# A helical minibinder against a RapZ C-terminal domain

The starting design is an 85-residue minibinder that rests its second and third helices against its target, a bacterial RapZ C-terminal domain-containing protein.

Target sequence: MSNTSSENNSPLCLRVFSFSYLSGMPHDDTEHGGGFVFDCRCLPNPGREERFFRKTGQDKEVVEFLEKCPKVEKFFQASLSLIQQAVSNYQEREFNHLMIAFGCTGGQHRSVYMAERVAKVLRNQEINVIVCHRECERWPK

Starting design: MKERVLTDEELQKTREEVKKTVYEMLEKGLSDQEILEIQYKETAAFAKKVLKEAGREDDEDEADFIFDSLQEAVYQALEEYKKNQ

Helix 2 lies across the target's Glu50, Phe53 and Arg54. Helix 3 presents acidic side chains to the target's Arg48, Lys71 and Arg110, and extends to its Leu22. All structures and outcomes here come from computation, with nothing measured experimentally.

Each candidate is compared with the parent sequence, the best design so far, and its changes are carried forward only where stated. Changed residues belong to the binder, and the partners they contact belong to the target.

## Along the two helices

What follows from Gln33→Glu, beside Pro140, together with Glu60→His, which replaces a salt bridge partner of Arg48?

Computed binding holds steady. Glu33 pairs with Arg54 while His60 only grazes Arg48, so a gain may offset a loss.

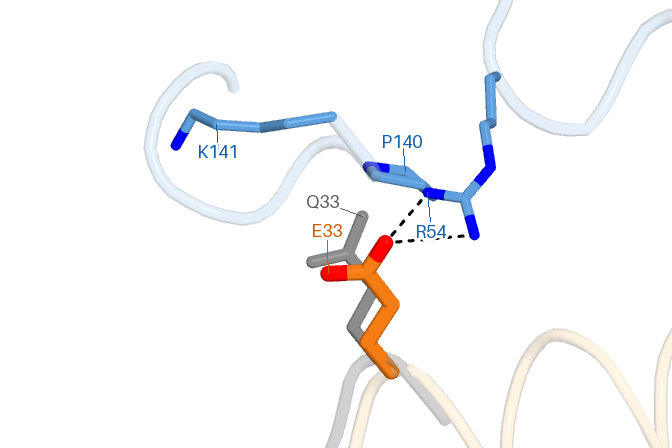
Gln33→Glu near Arg54 and Pro140, with the old side chain gray, the new one orange and target residues blue. These views use one predicted model apiece and draw its polar contacts as dashes; a bond that most other predictions lack is treated as absent in the text.

Binder Glu37 meets Phe53 and Arg54, Glu60 pairs with Arg48, Asp61 pairs with Lys71, and Glu79 brushes Arg138. How do Glu37→Asn, Glu60→Gln, Asp61→Asn and Glu79→Leu fare?

They are predicted to weaken binding. No reliable placement emerges, plausibly because the lost acids complemented a basic surface.

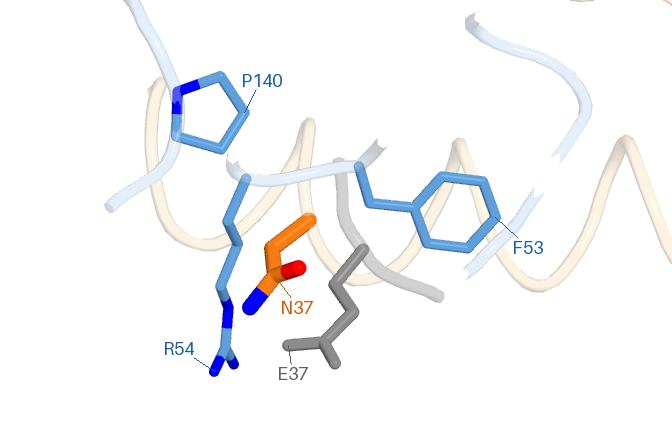
Glu37→Asn near target Phe53, Arg54 and Pro140.

What about Tyr40→Arg and Tyr75→Trp, where the first tyrosine touches Gly47 and Phe53, and the second Leu22 and Gly106?

Computed binding goes up, and this candidate becomes the parent sequence. Arg40 lies against Phe53 and hydrogen-bonds to its backbone and to Gln108, while Trp75 spans Ser20, Leu22 and Arg138. The new hydrogen bonds, the broader ring or both could be responsible.

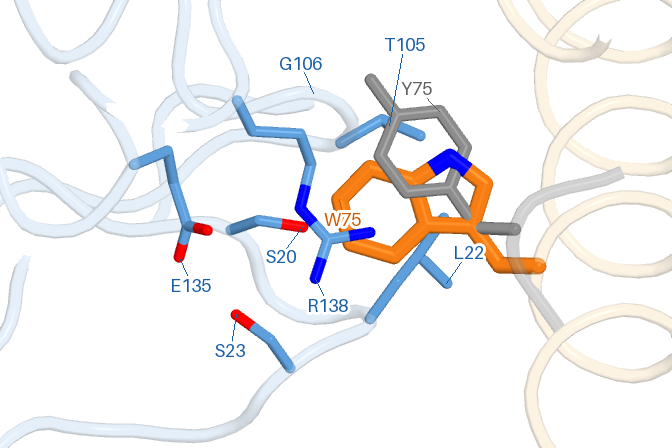
Tyr75→Trp among target Ser20, Leu22 and Arg138.

Binder Asp64 bonds to the Asn45 backbone and pairs with Arg48. What if Asp64→Tyr joins Gln33→Asp by Pro140, Arg40→Tyr by Phe53 and Gln108, and Gln71→Met at the fringe of Leu22 and Thr105?

The set is predicted to be severely damaging. The binder has no dependable position, so contacts cannot identify the cause.

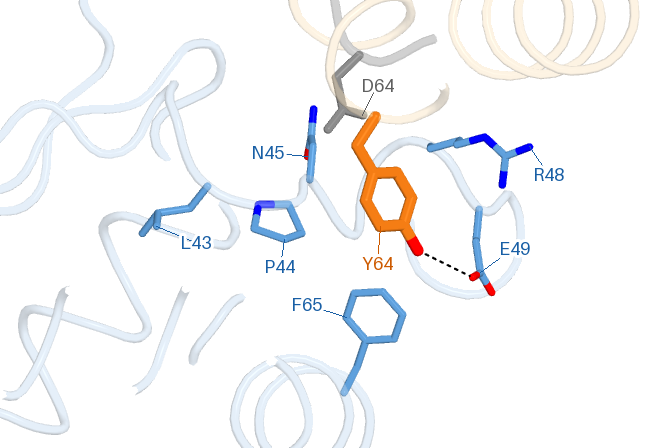
Asp64→Tyr near target Asn45 and Arg48.

How does Asp64→Tyr fare alongside Gln33→Trp by Pro140, Lys41→Tyr by Glu50 and Phe53, and Trp75→Tyr by Ser20, Leu22 and Arg138?

Computed binding drops sharply. The binder shifts, bringing Trp33 to Ser20, Gly106, Glu135 and Arg138, and Tyr75 to Thr105. Tyr41 and Tyr64 still touch Glu50 and Arg48 respectively but cannot form salt bridges, which may contribute.

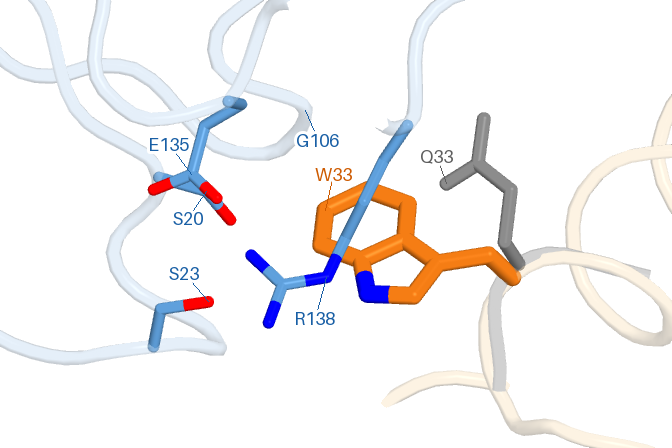
Gln33→Trp near target Ser20, Glu135 and Arg138, with the old binder overlaid on the new pose.

Does Ala77→Val matter, given that the alanine has no lasting target contact?

It is predicted to stabilize the complex and is kept. Val77 also lacks a steady partner, but binder Asp32 now pairs with Arg138, and Gln33 reaches Arg138 and the Glu137 backbone. The effect seems indirect, perhaps through helix packing.

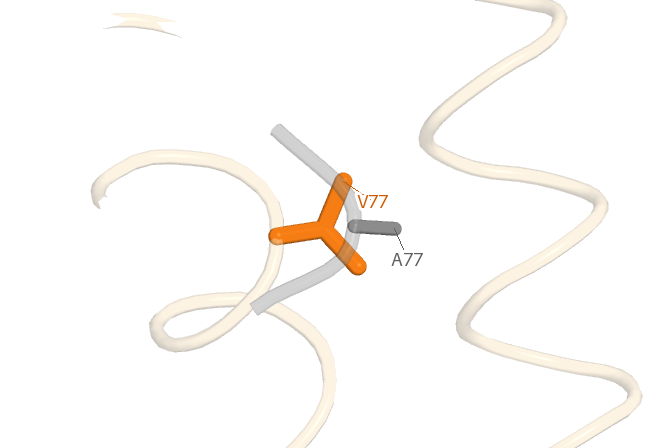
Ala77→Val, with no target residue near enough to draw.

## Around the target's Asn45, Arg48 and Phe53

Binder Glu37 touches Phe53, Arg54 and Pro140, Ala44 touches Arg48, Asp61 skims Lys71, and Asp64 holds Asn45 and Arg48. What comes of Glu37→Arg, Ala44→Ser, Asp61→Leu and Asp64→Pro?

They are predicted to destabilize the complex greatly, and its arrangement becomes uncertain. Arg37 may repel Arg54, while proline removes an acid and could distort helix 3.

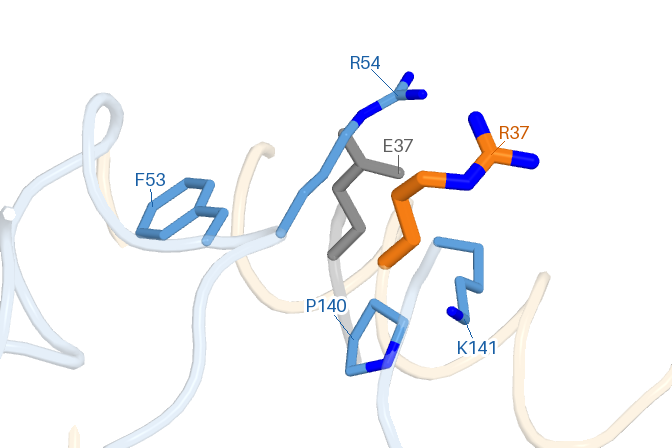
Glu37→Arg near target Phe53, Arg54 and Pro140.

What happens with Asp64→Asn, at Asn45 and Arg48, plus Phe67→Leu, whose original ring covers Gly47 and Arg48?

Computed binding goes down steeply. Asn64 hydrogen-bonds to Asn45 and Arg48, and Leu67 retains only Arg48. Neutral hydrogen bonds may be a poor substitute for the salt bridge, though this candidate cannot separate the changes.

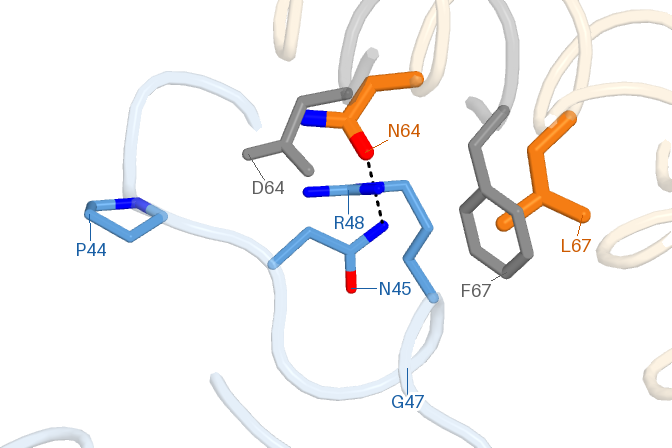
Phe67→Leu and Asp64→Asn beside target Asn45, Gly47 and Arg48.

Binder Arg40 engages Phe53 and Gln108, Phe67 covers Gly47 and Arg48, Gln71 grazes Thr105, and Glu79 meets Leu22, Ser23 and Arg138. What do Arg40→Glu, Phe67→Glu, Gln71→Arg and Glu79→Ala do?

They are predicted to weaken binding drastically. No trustworthy geometry results, so lost packing and altered charge are only possible explanations.

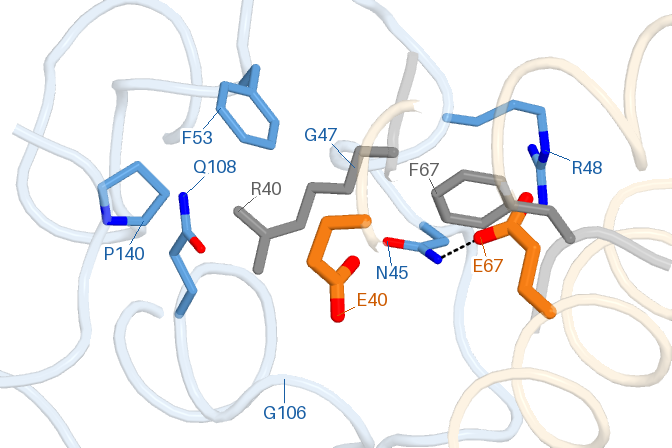
Arg40→Glu and Phe67→Glu near target Arg48, Phe53 and Gln108.

Binder Gln33 contacts Glu137 through Pro140, Lys41 meets Glu50 and Phe53, loop residue Asp58 has no steady partner, and Gln71 grazes Thr105. How do Gln33→Gly, Lys41→Arg, Asp58→Glu and Gln71→Glu fare?

The combination is predicted to be advantageous, and all four enter the parent sequence. Arg41 pairs with Glu50, Glu71 settles against Thr105, and binder Asp32 rests on Arg138. Gly33 makes little contact but may allow a closer approach; no change can be credited alone.

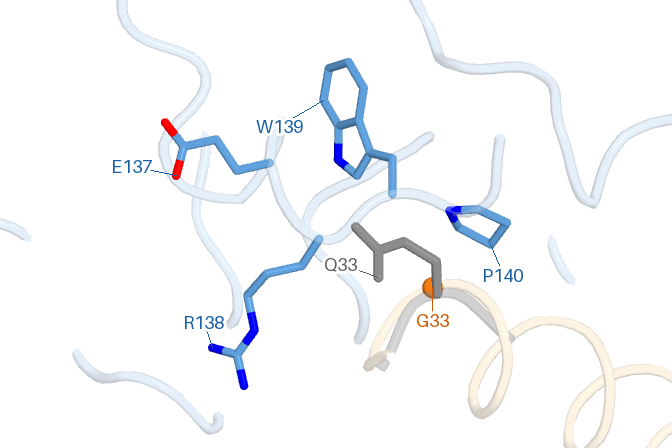
Gln33→Gly beside target Glu137, Arg138, Trp139 and Pro140.

What does Asp64→Ile do by itself, replacing the partner of Asn45 and Arg48?

A large fall in computed binding follows. Ile64 touches Arg48 but offers neither the salt bridge nor the hydrogen bond to Asn45, suggesting that this site needs the carboxylate.

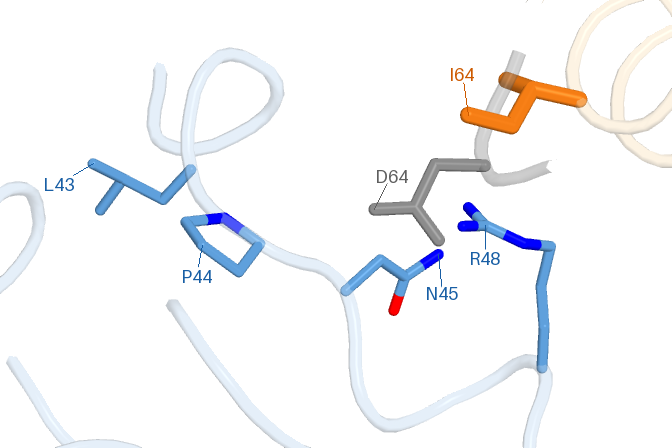
Asp64→Ile beside target Asn45 and Arg48.

Suppose Phe67→Leu, over Gly47 and Arg48, comes with Glu72→Asp, where the glutamate touches Leu22 and pairs with the target's Arg41?

The pair is predicted to be tolerated, without gain. Leu67 keeps Arg48, and Asp72 keeps Leu22 but loses the salt bridge. This points to Asp64→Asn as the likelier cause of the earlier drop involving Leu67.

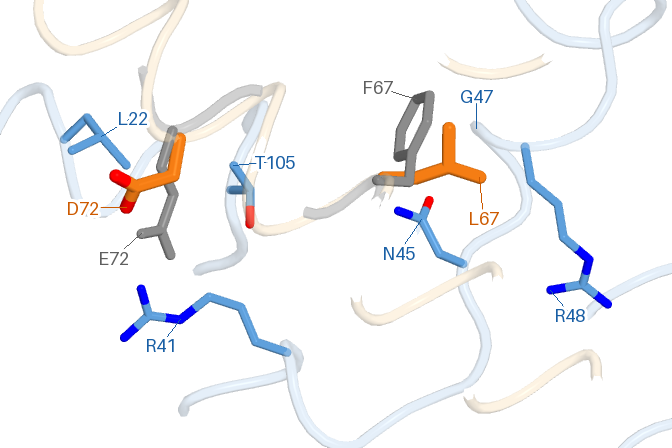
Phe67→Leu and Glu72→Asp near target Leu22, Arg41 and Arg48.

## The target's Glu50 and Leu22 patches

Binder Gly33 skims Arg138 through Pro140, Arg40 engages Phe53 and Gln108, Arg41 pairs with Glu50, and Trp75 covers Ser20, Leu22, Gly106, Glu135 and Arg138. What follows from Gly33→Ser, Arg40→Trp, Arg41→Glu and Trp75→Tyr?

Computed binding goes far down. Ser33 remains peripheral and Tyr75 stays on Leu22, but Trp40 loses Gln108 and Glu41 has no steady partner. The missing hydrogen bond and repulsion from Glu50 are plausible causes.

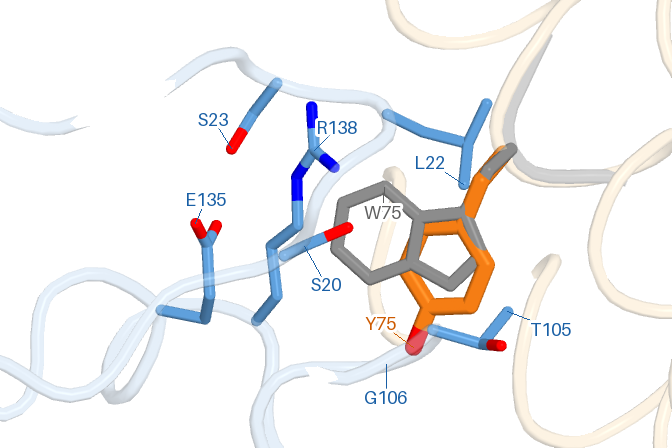
Trp75→Tyr among target Leu22, Thr105, Gly106 and Arg138.

How does Arg41→Lys alone fare opposite Glu50?

Predicted binding is essentially unchanged. Lysine preserves the salt bridge, so either positive side chain appears to serve.

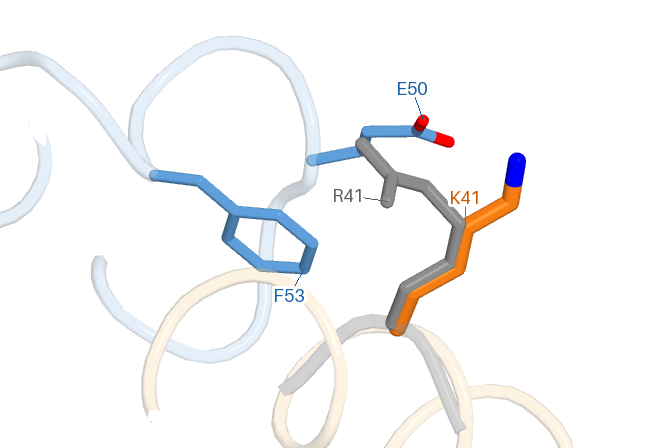
Arg41→Lys beside target Glu50 and Phe53.

And Gln76→Ala, where the glutamine lightly brushes Leu22?

The change is predicted to be neutral. Ala76 has no persistent contact, suggesting that the glutamine adds little.

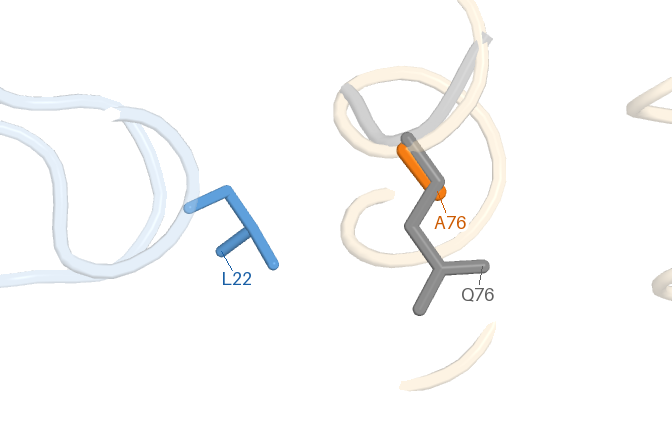
Gln76→Ala near target Leu22.

What if Arg41→Lys, opposite Glu50, accompanies Trp75→Tyr on the patch around Leu22 and Arg138?

Computed binding stays about level. Lys41 pairs with Glu50, and Tyr75 retains Leu22, Gly106 and Arg138. Binder Leu36 and Leu78 also reach Arg138, perhaps compensating for the smaller ring.

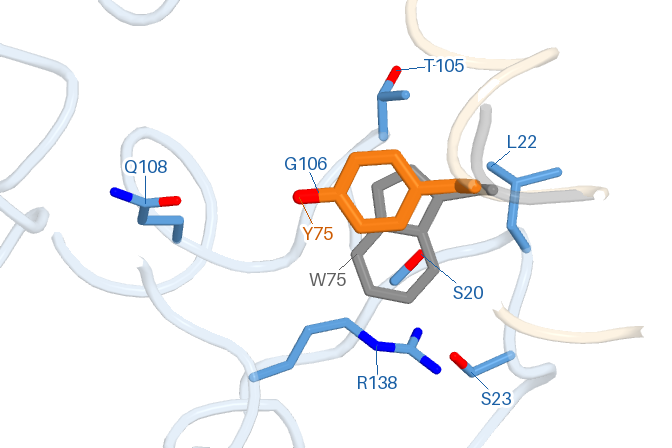
Trp75→Tyr near target Leu22, Gly106 and Arg138.

What is the effect of Glu42→Pro, at a helix 2 position without a steady target contact?

It is predicted to strengthen binding and joins the parent sequence. Pro42 has no partner either, but binder Arg40 regains its bond to the Phe53 backbone, and Asp61 its salt bridge to Lys71. Proline usually disrupts helices; here it might adjust this one usefully, though the contacts do not establish that.

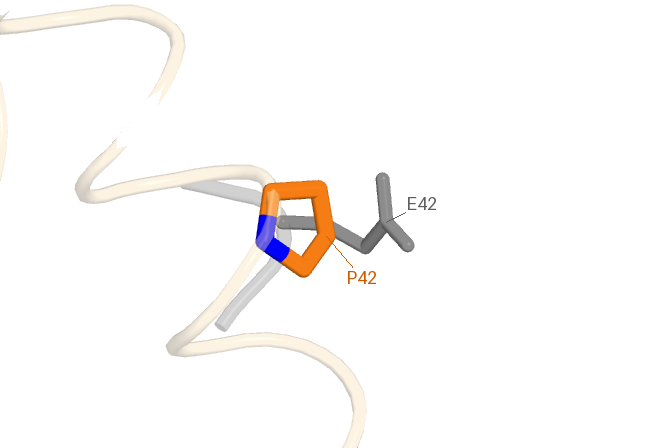
Glu42→Pro, with no target residue close enough to show.

How does Glu72→Lys fare, where the glutamate lies against Leu22?

It is predicted to be highly damaging. Lys72 still touches Leu22, but binder Asp61 and Asp68 lose their salt bridges to Lys71 and Arg110. A positive charge near the target's Arg41 may unsettle helix 3.

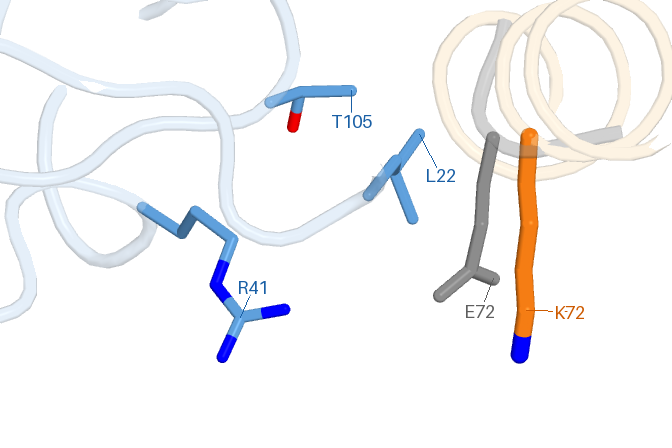
Glu72→Lys near target Leu22, Arg41 and Thr105.

## The whole interface

The best design overall is the candidate that introduces Pro42, and its computed binding is far above that of the start. It carries Gln33→Gly, Tyr40→Arg, Lys41→Arg, Glu42→Pro, Asp58→Glu, Gln71→Glu, Tyr75→Trp and Ala77→Val.

Final design: MKERVLTDEELQKTREEVKKTVYEMLEKGLSDGEILEIQRRPTAAFAKKVLKEAGREEDEDEADFIFDSLEEAVWQVLEEYKKNQ

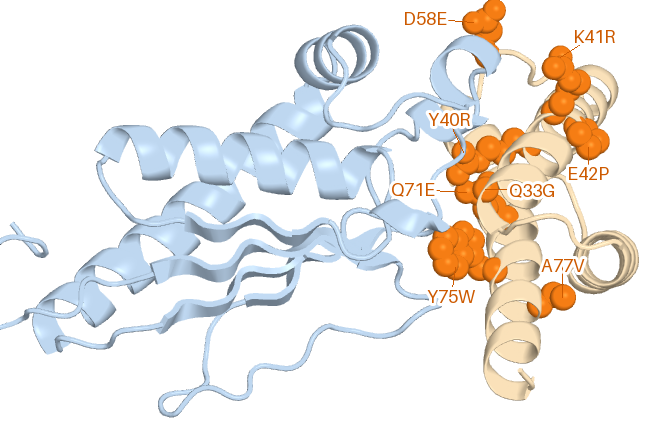
The final complex, with the target pale blue, the binder pale orange and side chains that differ from the start as orange spheres.

The predictions favor an acidic face on helix 3. The clearest case is binder Asp64, which joins the target's Asn45 and Arg48. Binder Glu60, Asp61 and Asp68 pair with Arg48, Lys71 and Arg110, and Glu79 with Arg138, while position 72 accepts either acid. On helix 2, Asp32 and Glu37 extend the pattern to the target's Arg138 and Arg54.

They also favor arginine at binder position 40, against Phe53 and Gln108, although it is never changed alone, and arginine or lysine at 41, opposite Glu50. Position 67 suits a hydrophobic phenylalanine or leucine, and 75 an aromatic tryptophan or tyrosine. Binder Gly33 ends up hydrogen-bonded to Arg138, backbone to backbone, while Pro42 and Val77 appear to help indirectly.

The predictions argue against replacing Asp64, placing a positive charge at 72, or stripping several acids at once. Charge reversals at binder positions 37, 40 and 41 also look unfavorable, though that evidence comes only from combined changes.